# Fitting a minibinder to a DNA gyrase inhibitor

The surface covered by the binder is a broad patch of helices, strands and loops on a DNA gyrase inhibitor from Bacillaceae, mixing aromatic and aliphatic side chains with polar and charged ones. The binder, 80 residues long, meets it with a sheet, a helix and a long C-terminal loop.

Target sequence, possibly one domain of the protein: MPAARIAYVRHVGPYGMGNIEAMRRIKEWGRENGLMQGVGVIVGLSHDDPETTRSEHCRYDAGIVIPEGVLLDDQVSEGVLLPGRYAIYEIEHTAEAIGTAWGMIFLDLKRDGILVDMDRPALERYSEEKIERHLCEICVPVK

Starting binder: NNDDELFTVTLYVIEEEGEYYAVIQVFDEDGNLVDRVEERITEDMSYKEARQILLDTGVFSKKQVKRMRFVPVDVSALNW

Predicted structure:
Amino acid sequence: MPAARIAYVRHVGPYGMGNIEAMRRIKEWGRENGLMQGVGVIVGLSHDDPETTRSEHCRYDAGIVIPEGVLLDDQVSEGVLLPGRYAIYEIEHTAEAIGTAWGMIFLDLKRDGILVDMDRPALERYSEEKIERHLCEICVPVK
Amino acid sequence: NNDDELFTVTLYVIEEEGEYYAVIQVFDEDGNLVDRVEERITEDMSYKEARQILLDTGVFSKKQVKRMRFVPVDVSALNW
């Protein structure tokens, strides 16, 4: 995957309801700025593992990919999706399929001898085109 | 069942019809789904609370629950 510039909203706290609100906010911002139609790409980045980071310190970024030259306001922060090799899993766009996929992917990578790159976050990736086909993606950085 | 068996657990939150639900899924070492619990919530569920819910099902021993490995999961982008 090539590097991509993103605008994002960060939730700091337990993963759950706050993540939903962060995602609602970035989607609304994207719509207001004309970024959702046709080619919009939304990402979800969970930076911390609640097993090793206190839940009140966990960071979730709800992001939208932005073209060069787009001006950001104070509602969002600017970031970068890190480039490199990713294992990309196309899955059904349902809560159950996403949950099942996360539970299985790391087991599958370990079984296949594929090394996860721990310096980059794994992410969920959504586009209008894929969602209209009832699909979305999980992207796991690999070495 | 083997007390040394390691289970992988996902915990995520969904919103349906204005209500929030915590969903717990438990996978065995082969990746098979062996238990699923859904519970309506008004605040986020901790891993400790999820372990207690799983223990209360009677399916897992105390040792199995303590050894469970939680994988962080987010499904917040379901509504486009």
């Amino acid at each position: 995957m090539p590097a991509a510039r993103i605008a994002y909203v960060r939730h700091v706290g337990p993963y759950g309801m706050g993540n939903i609100e962060a995602m609602r906010r970035i989607k609304e911002w994207g719509r207001e700025n004309g970024l959702m139609q046709g080619v919009g790409v939304i990402v979800g980045l969970s930076h911390d593992d609640p097993e090793t980071t206190r839940s009140e310190h966990c960071r979730y970024d709800a992001g939208i990919v932005i073209p060069e030259g787009v001006l950001l306001d104070d509602q969002v922060s600017e970031g970068v999706l890190l480039p490199g090799r990713y294992a990309i899993y196309e899955i059904e766009h349902t809560a159950e399929a996403i949950g099942t996929a996360w539970g299985m992917i790391f087991l599958d990578l370990k079984r296949d001898g594929i090394l996860v790159d721990m310096d980059r976050p794994a992410l969920e990736r959504y586009s209008e085109e894929k969602i209209e086909r009832h699909l979305c993606e999980i992207c796991v950085p690999v070495k | 069942n083997n007390d040394d068996e390691l289970f992988t657990v996902t915990l995520y939150v969904i919103e349906e019809e204005g209500e929030y639900y915590a969903v717990i899924q438990v996978f065995d070492e082969d990746g098979n789904l062996v238990d699923r619990v859904e519970e309506r919530i008004t605040e986020d569920m901790s891993y400790k609370e999820a372990r207690q819910i799983l223990l209360d099902t009677g399916v897992f021993s105390k040792k199995q629950v303590k050894r469970m490995r939680f994988v962080p999961v987010d499904v917040s982008a379901l509504n486009w």

All structures and changes in binding described here are computed, and none is measured. Each trial makes substitutions in the template, the best design so far, which is initially the starting binder.

## The C-terminal loop and the rim of the site

Trial 1, Arg69Glu/Asn79Asp, is predicted to leave binding about the same, and the template stays. Both positions are in binder loops. Residue 69 only grazes target Glu51 with either charge, while residue 79 keeps its backbone hydrogen bond to target Lys27, a bond that needs no particular side chain.

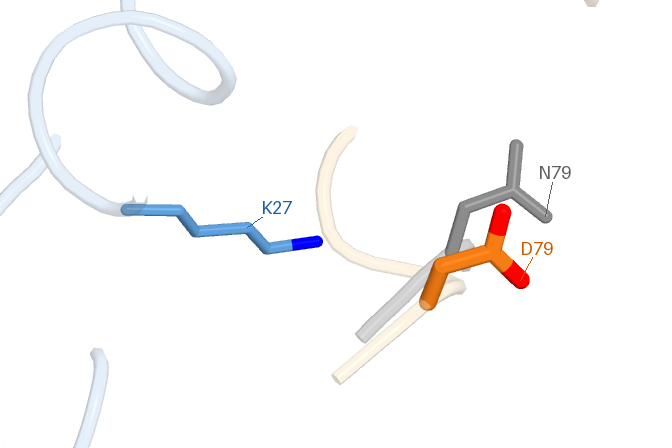
Binder Asn79Asp beside target Lys27, with the old side chain gray, the new one orange and target residues blue. The close-ups each come from a single predicted structure, whose polar contacts are dashed; the description keeps to bonds found in a majority of the models.

In trial 2, Val13Tyr is predicted to bind more weakly and is dropped. On the binder's first strand, valine rests against target Gly16. Tyrosine also reaches target Tyr15, but binder Ile41 loses target Met17 and binder Asp74 loses its hydrogen bond to target Asn19. The bulky ring may be disturbing the fit elsewhere.

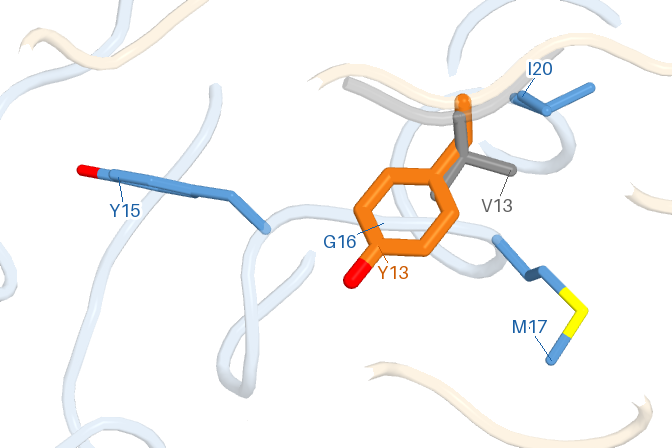
Binder Val13Tyr with target Tyr15, Gly16, Met17 and Ile20.

Ile41Arg/Asp44Ser, trial 3, is expected to hurt and is not kept. In this binder loop, Ile41 lies against target Met17, while Asp44 covers target Pro14, Gly16 and Met17 and hydrogen-bonds to the Met17 backbone. Arginine and serine merely skim these residues. Lost nonpolar packing, the lost hydrogen bond or both could be responsible.

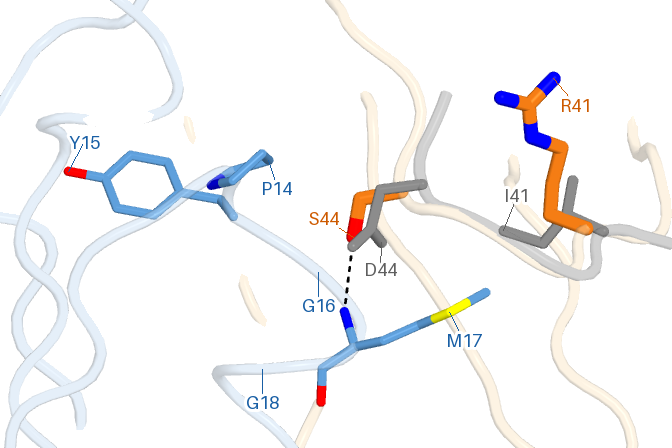
Binder Ile41Arg/Asp44Ser with target Pro14 through Gly18.

Trial 4 tests Asn79Asp alone, and predicted binding hardly changes. The backbone bond to target Lys27 persists, but the new carboxylate forms no salt bridge. The template keeps asparagine.

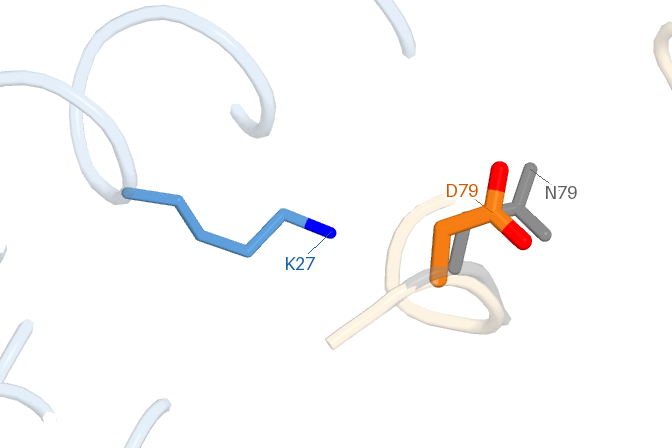
Binder Asn79Asp next to target Lys27.

For Asp74Glu, trial 5, the prediction is about as tight as the template, which is retained. Asp74, in the binder's C-terminal loop, hydrogen-bonds to target Asn19 and Tyr60 and sits near the like charge of target Glu124. Glutamate keeps the Asn19 bond, trades the Tyr60 bond for one to target Ser46 and adds a backbone bond with Glu124. The longer acid seems to find equivalent partners.

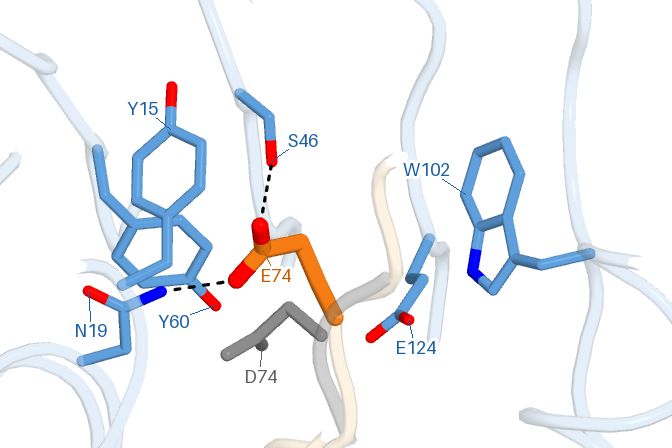
Binder Asp74Glu among target Tyr15, Asn19, Ser46, Tyr60, Trp102 and Glu124.

Leu78Phe/Trp80Ile, trial 6, is expected neither to help nor to hurt, and is set aside. Residue 78 stays against target Ala95, exchanging its packing with target His93 and Thr94 for a backbone bond to His93. At the binder's tip, tryptophan spans a wide patch including target Met36, Ile42, Tyr126 and Ile131. Isoleucine keeps the latter three and touches target Lys27, but loses a backbone bond to target Arg31. Either the smaller hydrophobic group suffices or the substitutions offset each other.

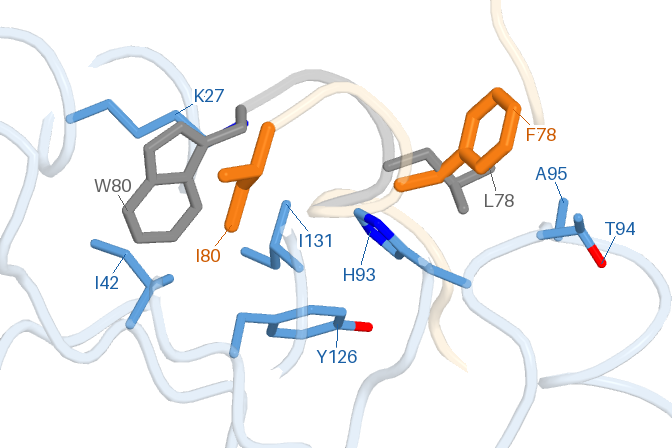
Binder Leu78Phe/Trp80Ile with target Lys27, Ile42, His93, Thr94, Ala95, Tyr126 and Ile131.

Trial 7, Ala77Asn, is predicted to bind more tightly and becomes the template. Alanine, in the same loop, nestles against target Met23 and Tyr126. Asparagine preserves both contacts and adds a hydrogen bond to target Lys27 and a backbone bond to target His93, while binder Trp80 gains a bond to the target Met36 backbone. The amide probably helps by reaching a polar partner without giving up the packing.

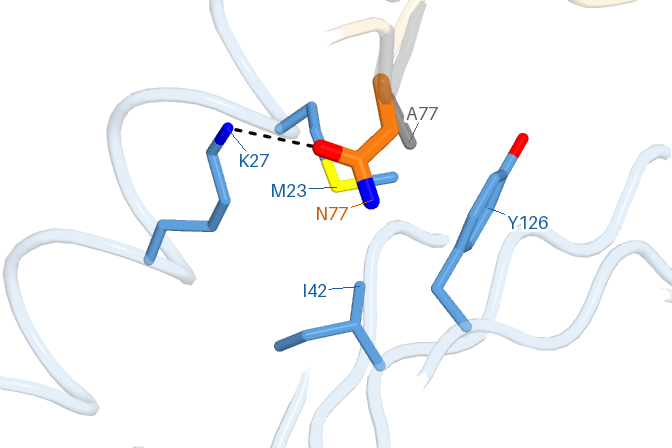
Binder Ala77Asn with target Met23, Lys27, Ile42 and Tyr126.

With Asp44Pro/Asp74Asn, trial 8, the design is predicted to bind more weakly, so both aspartates stay. Proline at 44 touches only target Pro14, losing Gly16, Met17 and the bond to the Met17 backbone. Asparagine at 74 removes the like charge near target Glu124 and still bonds to target Asn19, but exchanges the Tyr60 bond for one to Ser46. The losses at 44 are a plausible cause, though neither substitution is isolated.

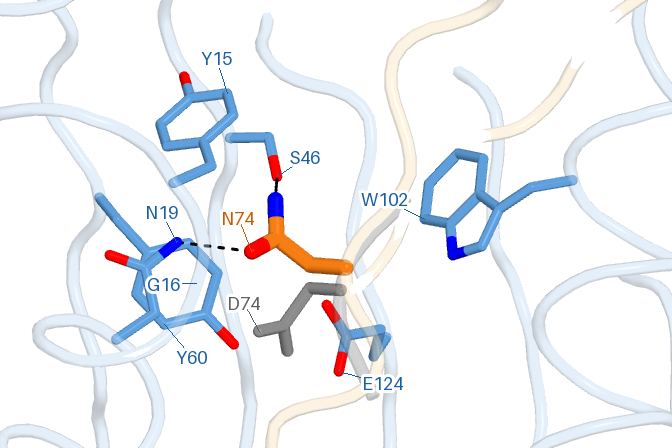
Binder Asp74Asn with target Tyr15, Gly16, Asn19, Ser46, Tyr60, Trp102 and Glu124.

In trial 9, Ile14Phe/Asn79Asp is expected to help, and both substitutions enter the template. Asp79 now adds a salt bridge to its backbone bond with target Lys27. Residue 14, on the first strand, has only glancing contact with target Ile20 before and after, yet binder Tyr12 and Gln25 gain hydrogen bonds to target Glu96. Phenylalanine may adjust how the sheet sits, but the pair shares the credit.

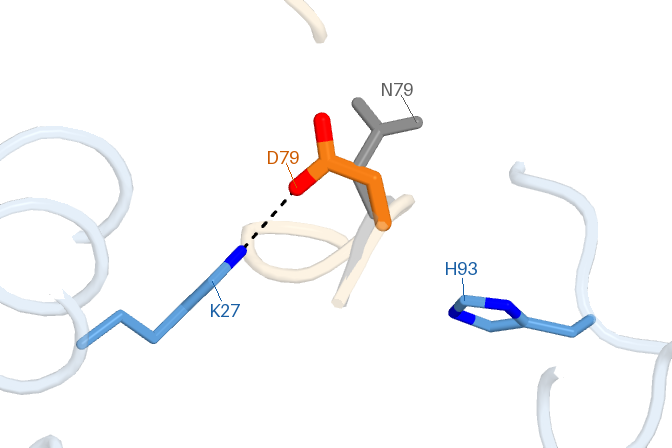
Binder Asn79Asp with target Lys27 and His93.

Phe70Glu/Ser76Gly, trial 10, is predicted to bind more weakly and is discarded. Both lie in the C-terminal loop. Residue 70 keeps its backbone bond to target Glu51, but an acid replaces the ring that leaned on that acidic residue. Glycine gives up serine's hydrogen bond to target Tyr60 and its close fit with target Asn19 and Ile20, and may loosen the loop. Either substitution could be costly.

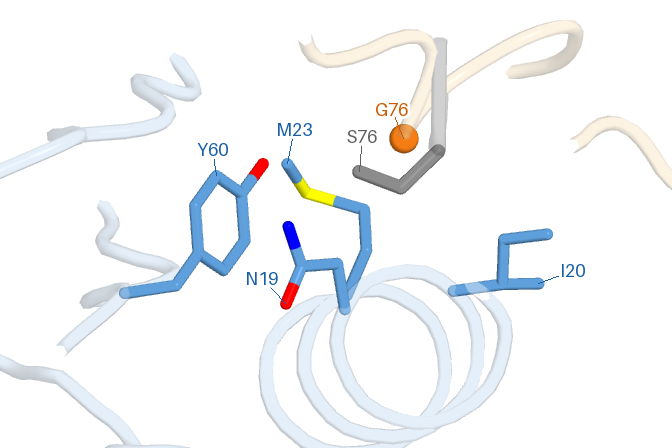
Binder Ser76Gly with target Asn19, Ile20, Met23 and Tyr60.

Trial 11 introduces Pro72Val, which is predicted to bind more tightly and is carried forward. Proline touches target Tyr15, Asp49 and Pro50, and valine keeps only the first two. Binder Asp74 gains a backbone bond with target Glu124, while binder Phe70 loses its own with target Glu51. The contacts offer no clear explanation, but removing proline's backbone constraint may let the loop settle better.

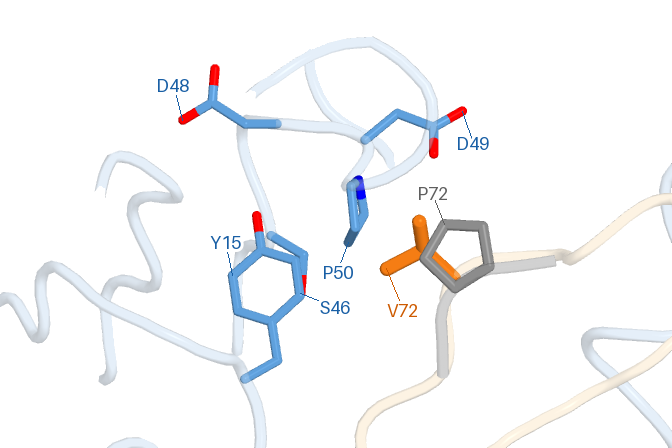
Binder Pro72Val with target Tyr15, Ser46, Asp48, Asp49 and Pro50.

## The sheet and the pocket beside target Tyr60

Tyr12Ala/Asp44Tyr, trial 12, is predicted to bind far more weakly and is dropped. On the first strand, Tyr12 lies across target Ala95 and Gly99 and hydrogen-bonds to target Glu96, whereas alanine makes no lasting contact. Tyrosine at 44 reaches only target Pro14, losing the bond to the Met17 backbone. Binder Gln25 and Arg36 also lose contacts with Glu96. Two separate patches suffer, so the cost cannot be apportioned.

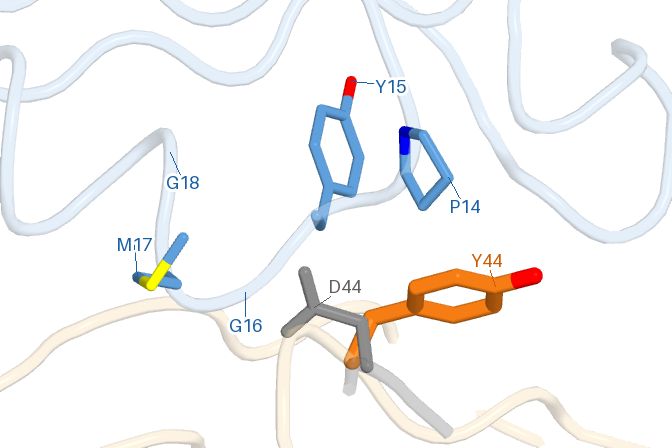
Binder Asp44Tyr with target Pro14 through Gly18.

In trial 13, Asp74Lys is expected to hurt greatly, and the template is unchanged. A positive charge might seem to suit nearby target Glu124, but no salt bridge forms. Lysine lies along target Ser46, Tyr60, Trp102 and Glu124 and forfeits aspartate's hydrogen bonds to target Asn19 and Tyr60. The pocket appears to need a hydrogen-bond acceptor, which lysine's side chain lacks.

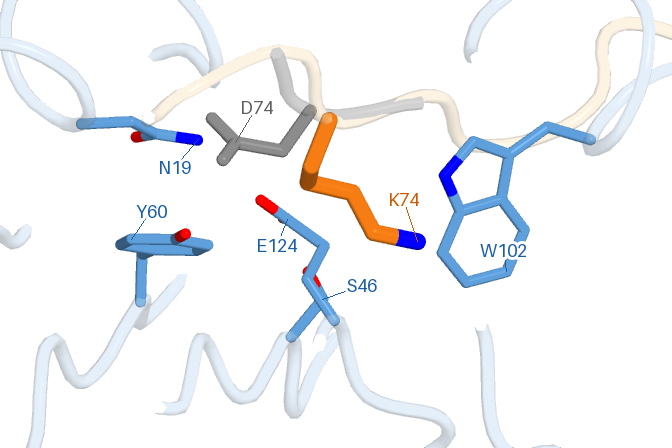
Binder Asp74Lys with target Asn19, Ser46, Tyr60, Trp102 and Glu124.

Val13Ile/Glu15Leu, trial 14, makes little predicted difference and is not adopted. Both sit on the first strand. Isoleucine meets target Gly16 as valine does, and leucine settles against target Ile20, which glutamate only brushes. Position 13 seems to accept modest growth more readily than a tyrosine ring.

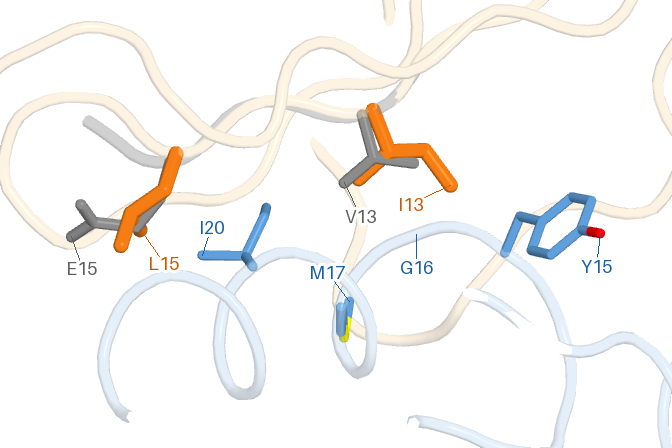
Binder Val13Ile/Glu15Leu with target Tyr15, Gly16, Met17 and Ile20.

Trial 15, Asp74Arg, is predicted to bind much more weakly, so aspartate stays. Arginine hydrogen-bonds to target Ser46 and lies against target Tyr60 and Trp102, but loses the bonds to Asn19 and Tyr60 and makes no salt bridge with Glu124. Since glutamate is tolerated, charge and hydrogen-bonding character probably matter more here than exact length.

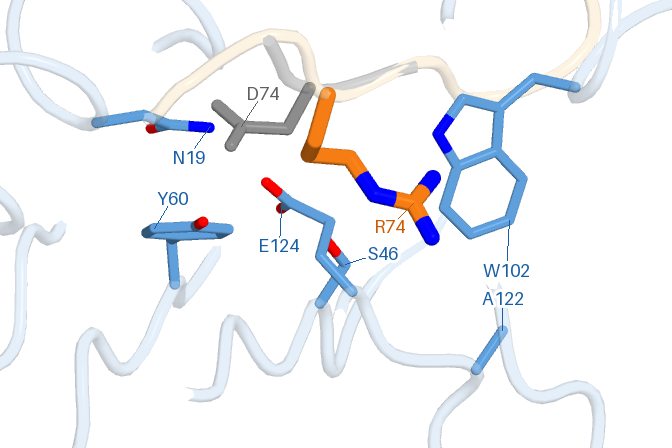
Binder Asp74Arg with target Asn19, Ser46, Tyr60, Trp102, Ala122 and Glu124.

For Phe27Gln, trial 16, binding is predicted to hold steady, and the template keeps phenylalanine. On the binder's second strand, the ring covers target Thr100 and Met104. Glutamine touches target Thr100 and Gly103 and bonds to the Thr100 backbone, while binder Gln25 loses its bond to that backbone. Binder Tyr12 and Gln25 also lose their bonds to target Glu96, which suggests those are dispensable.

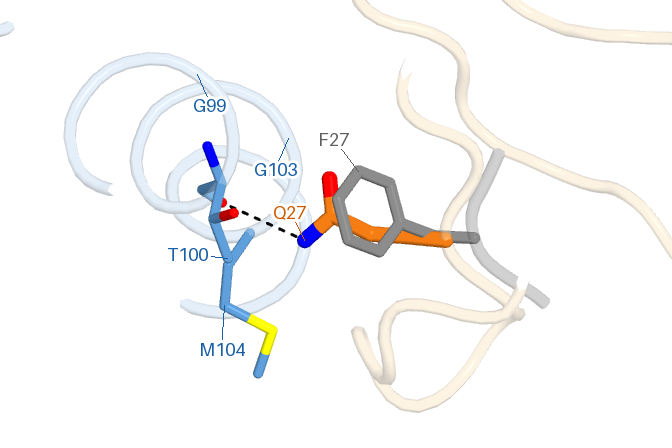
Binder Phe27Gln with target Gly99, Thr100, Gly103 and Met104.

## Loop contacts around the periphery

Asp79Asn, trial 17, leaves predicted binding much as it is, and aspartate is retained. The backbone bond to target Lys27 survives, and an ordinary hydrogen bond replaces the salt bridge. The charge thus seems to add little, which points indirectly to Phe14 as the source of the gain in trial 9.

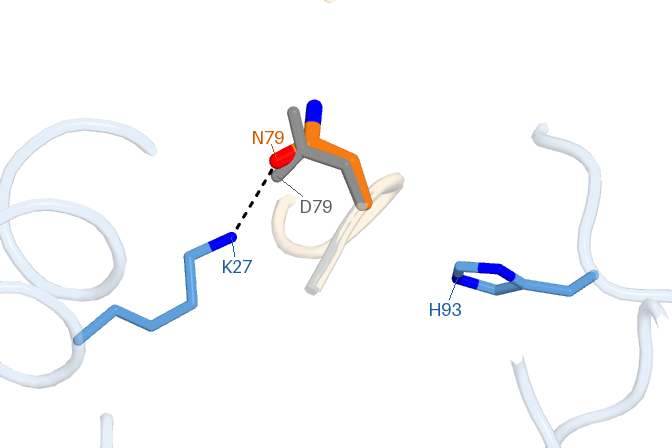
Binder Asp79Asn with target Lys27 and His93.

In trial 18, Val71Phe is predicted to bind far more weakly and is discarded. Valine, in the C-terminal loop, fits against target Trp102 and Phe106, but phenylalanine touches only Phe106. Binder Tyr12 and Gln25 lose hydrogen bonds too, although the same losses are tolerated in trial 16. The likelier cause is a ring too large for the space beside these aromatic residues.

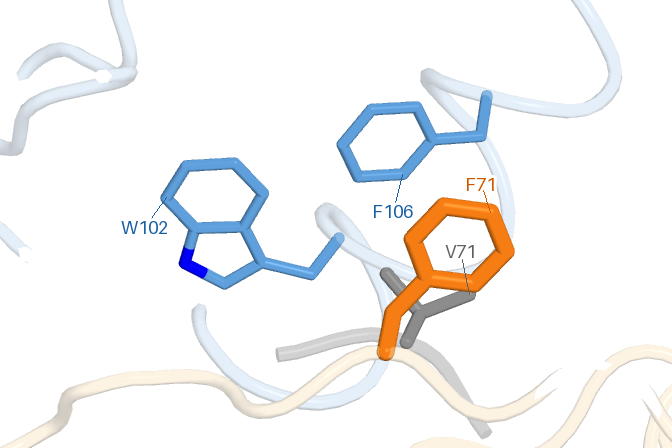
Binder Val71Phe with target Trp102 and Phe106.

Glu43Asn, trial 19, has no clear predicted effect, and the template stands. Either side chain in this binder loop only grazes target Met17, so little seems to depend on it. A new bond from binder Gln25 to the target Glu96 backbone brings no evident gain.

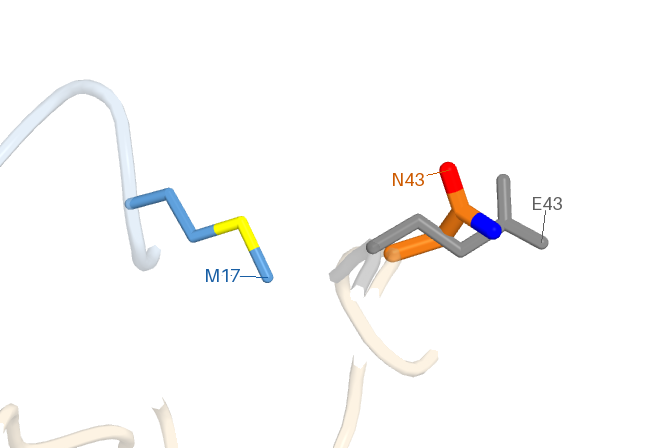
Binder Glu43Asn beside target Met17.

## What the target asks of a binder

The best design is the template from trial 11, carrying Ile14Phe/Pro72Val/Ala77Asn/Asn79Asp. It is predicted to bind far more tightly than the starting binder, and its modelled interface is a confident one.

Its sequence is: NNDDELFTVTLYVFEEEGEYYAVIQVFDEDGNLVDRVEERITEDMSYKEARQILLDTGVFSKKQVKRMRFVVVDVSNLDW

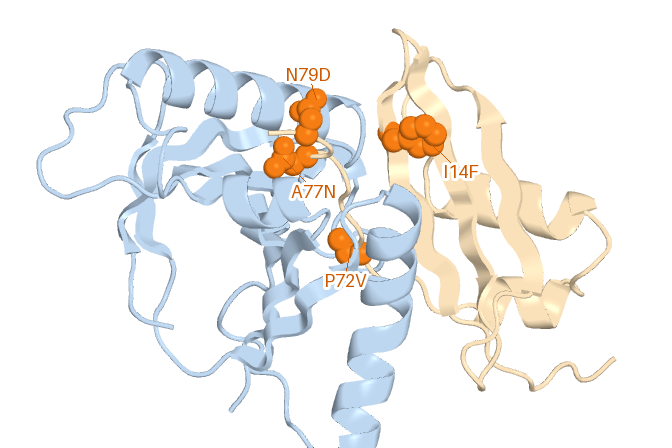
The final complex, with the target pale blue, the binder pale orange and side chains that differ from the start as orange spheres.

The predictions favor a closely fitted C-terminal loop. Binder position 71 suits a compact hydrophobic residue against target Trp102 and Phe106, and 72 prefers valine to proline. Position 74 wants an acid that can bond to target Asn19, while asparagine at 77 combines packing against target Met23 and Tyr126 with a bond to target Lys27. Aspartate and asparagine both serve at 79, and a hydrophobic residue at 80 covers target Ile42, Tyr126 and Ile131.

On evidence from paired substitutions only, the predictions also favor Phe14 in the binder and keeping its Tyr12 against the target helix at Ala95 and Gly99, Ile41 and Asp44 at target Met17, Phe70 near target Glu51, and Ser76 bonded to target Tyr60. Binder positions 15, 27, 43 and 69 appear more forgiving. The substitutions to avoid are aromatic rings at 13 or 71 and a long, positively charged side chain at 74, however inviting the neighboring target Glu124 looks.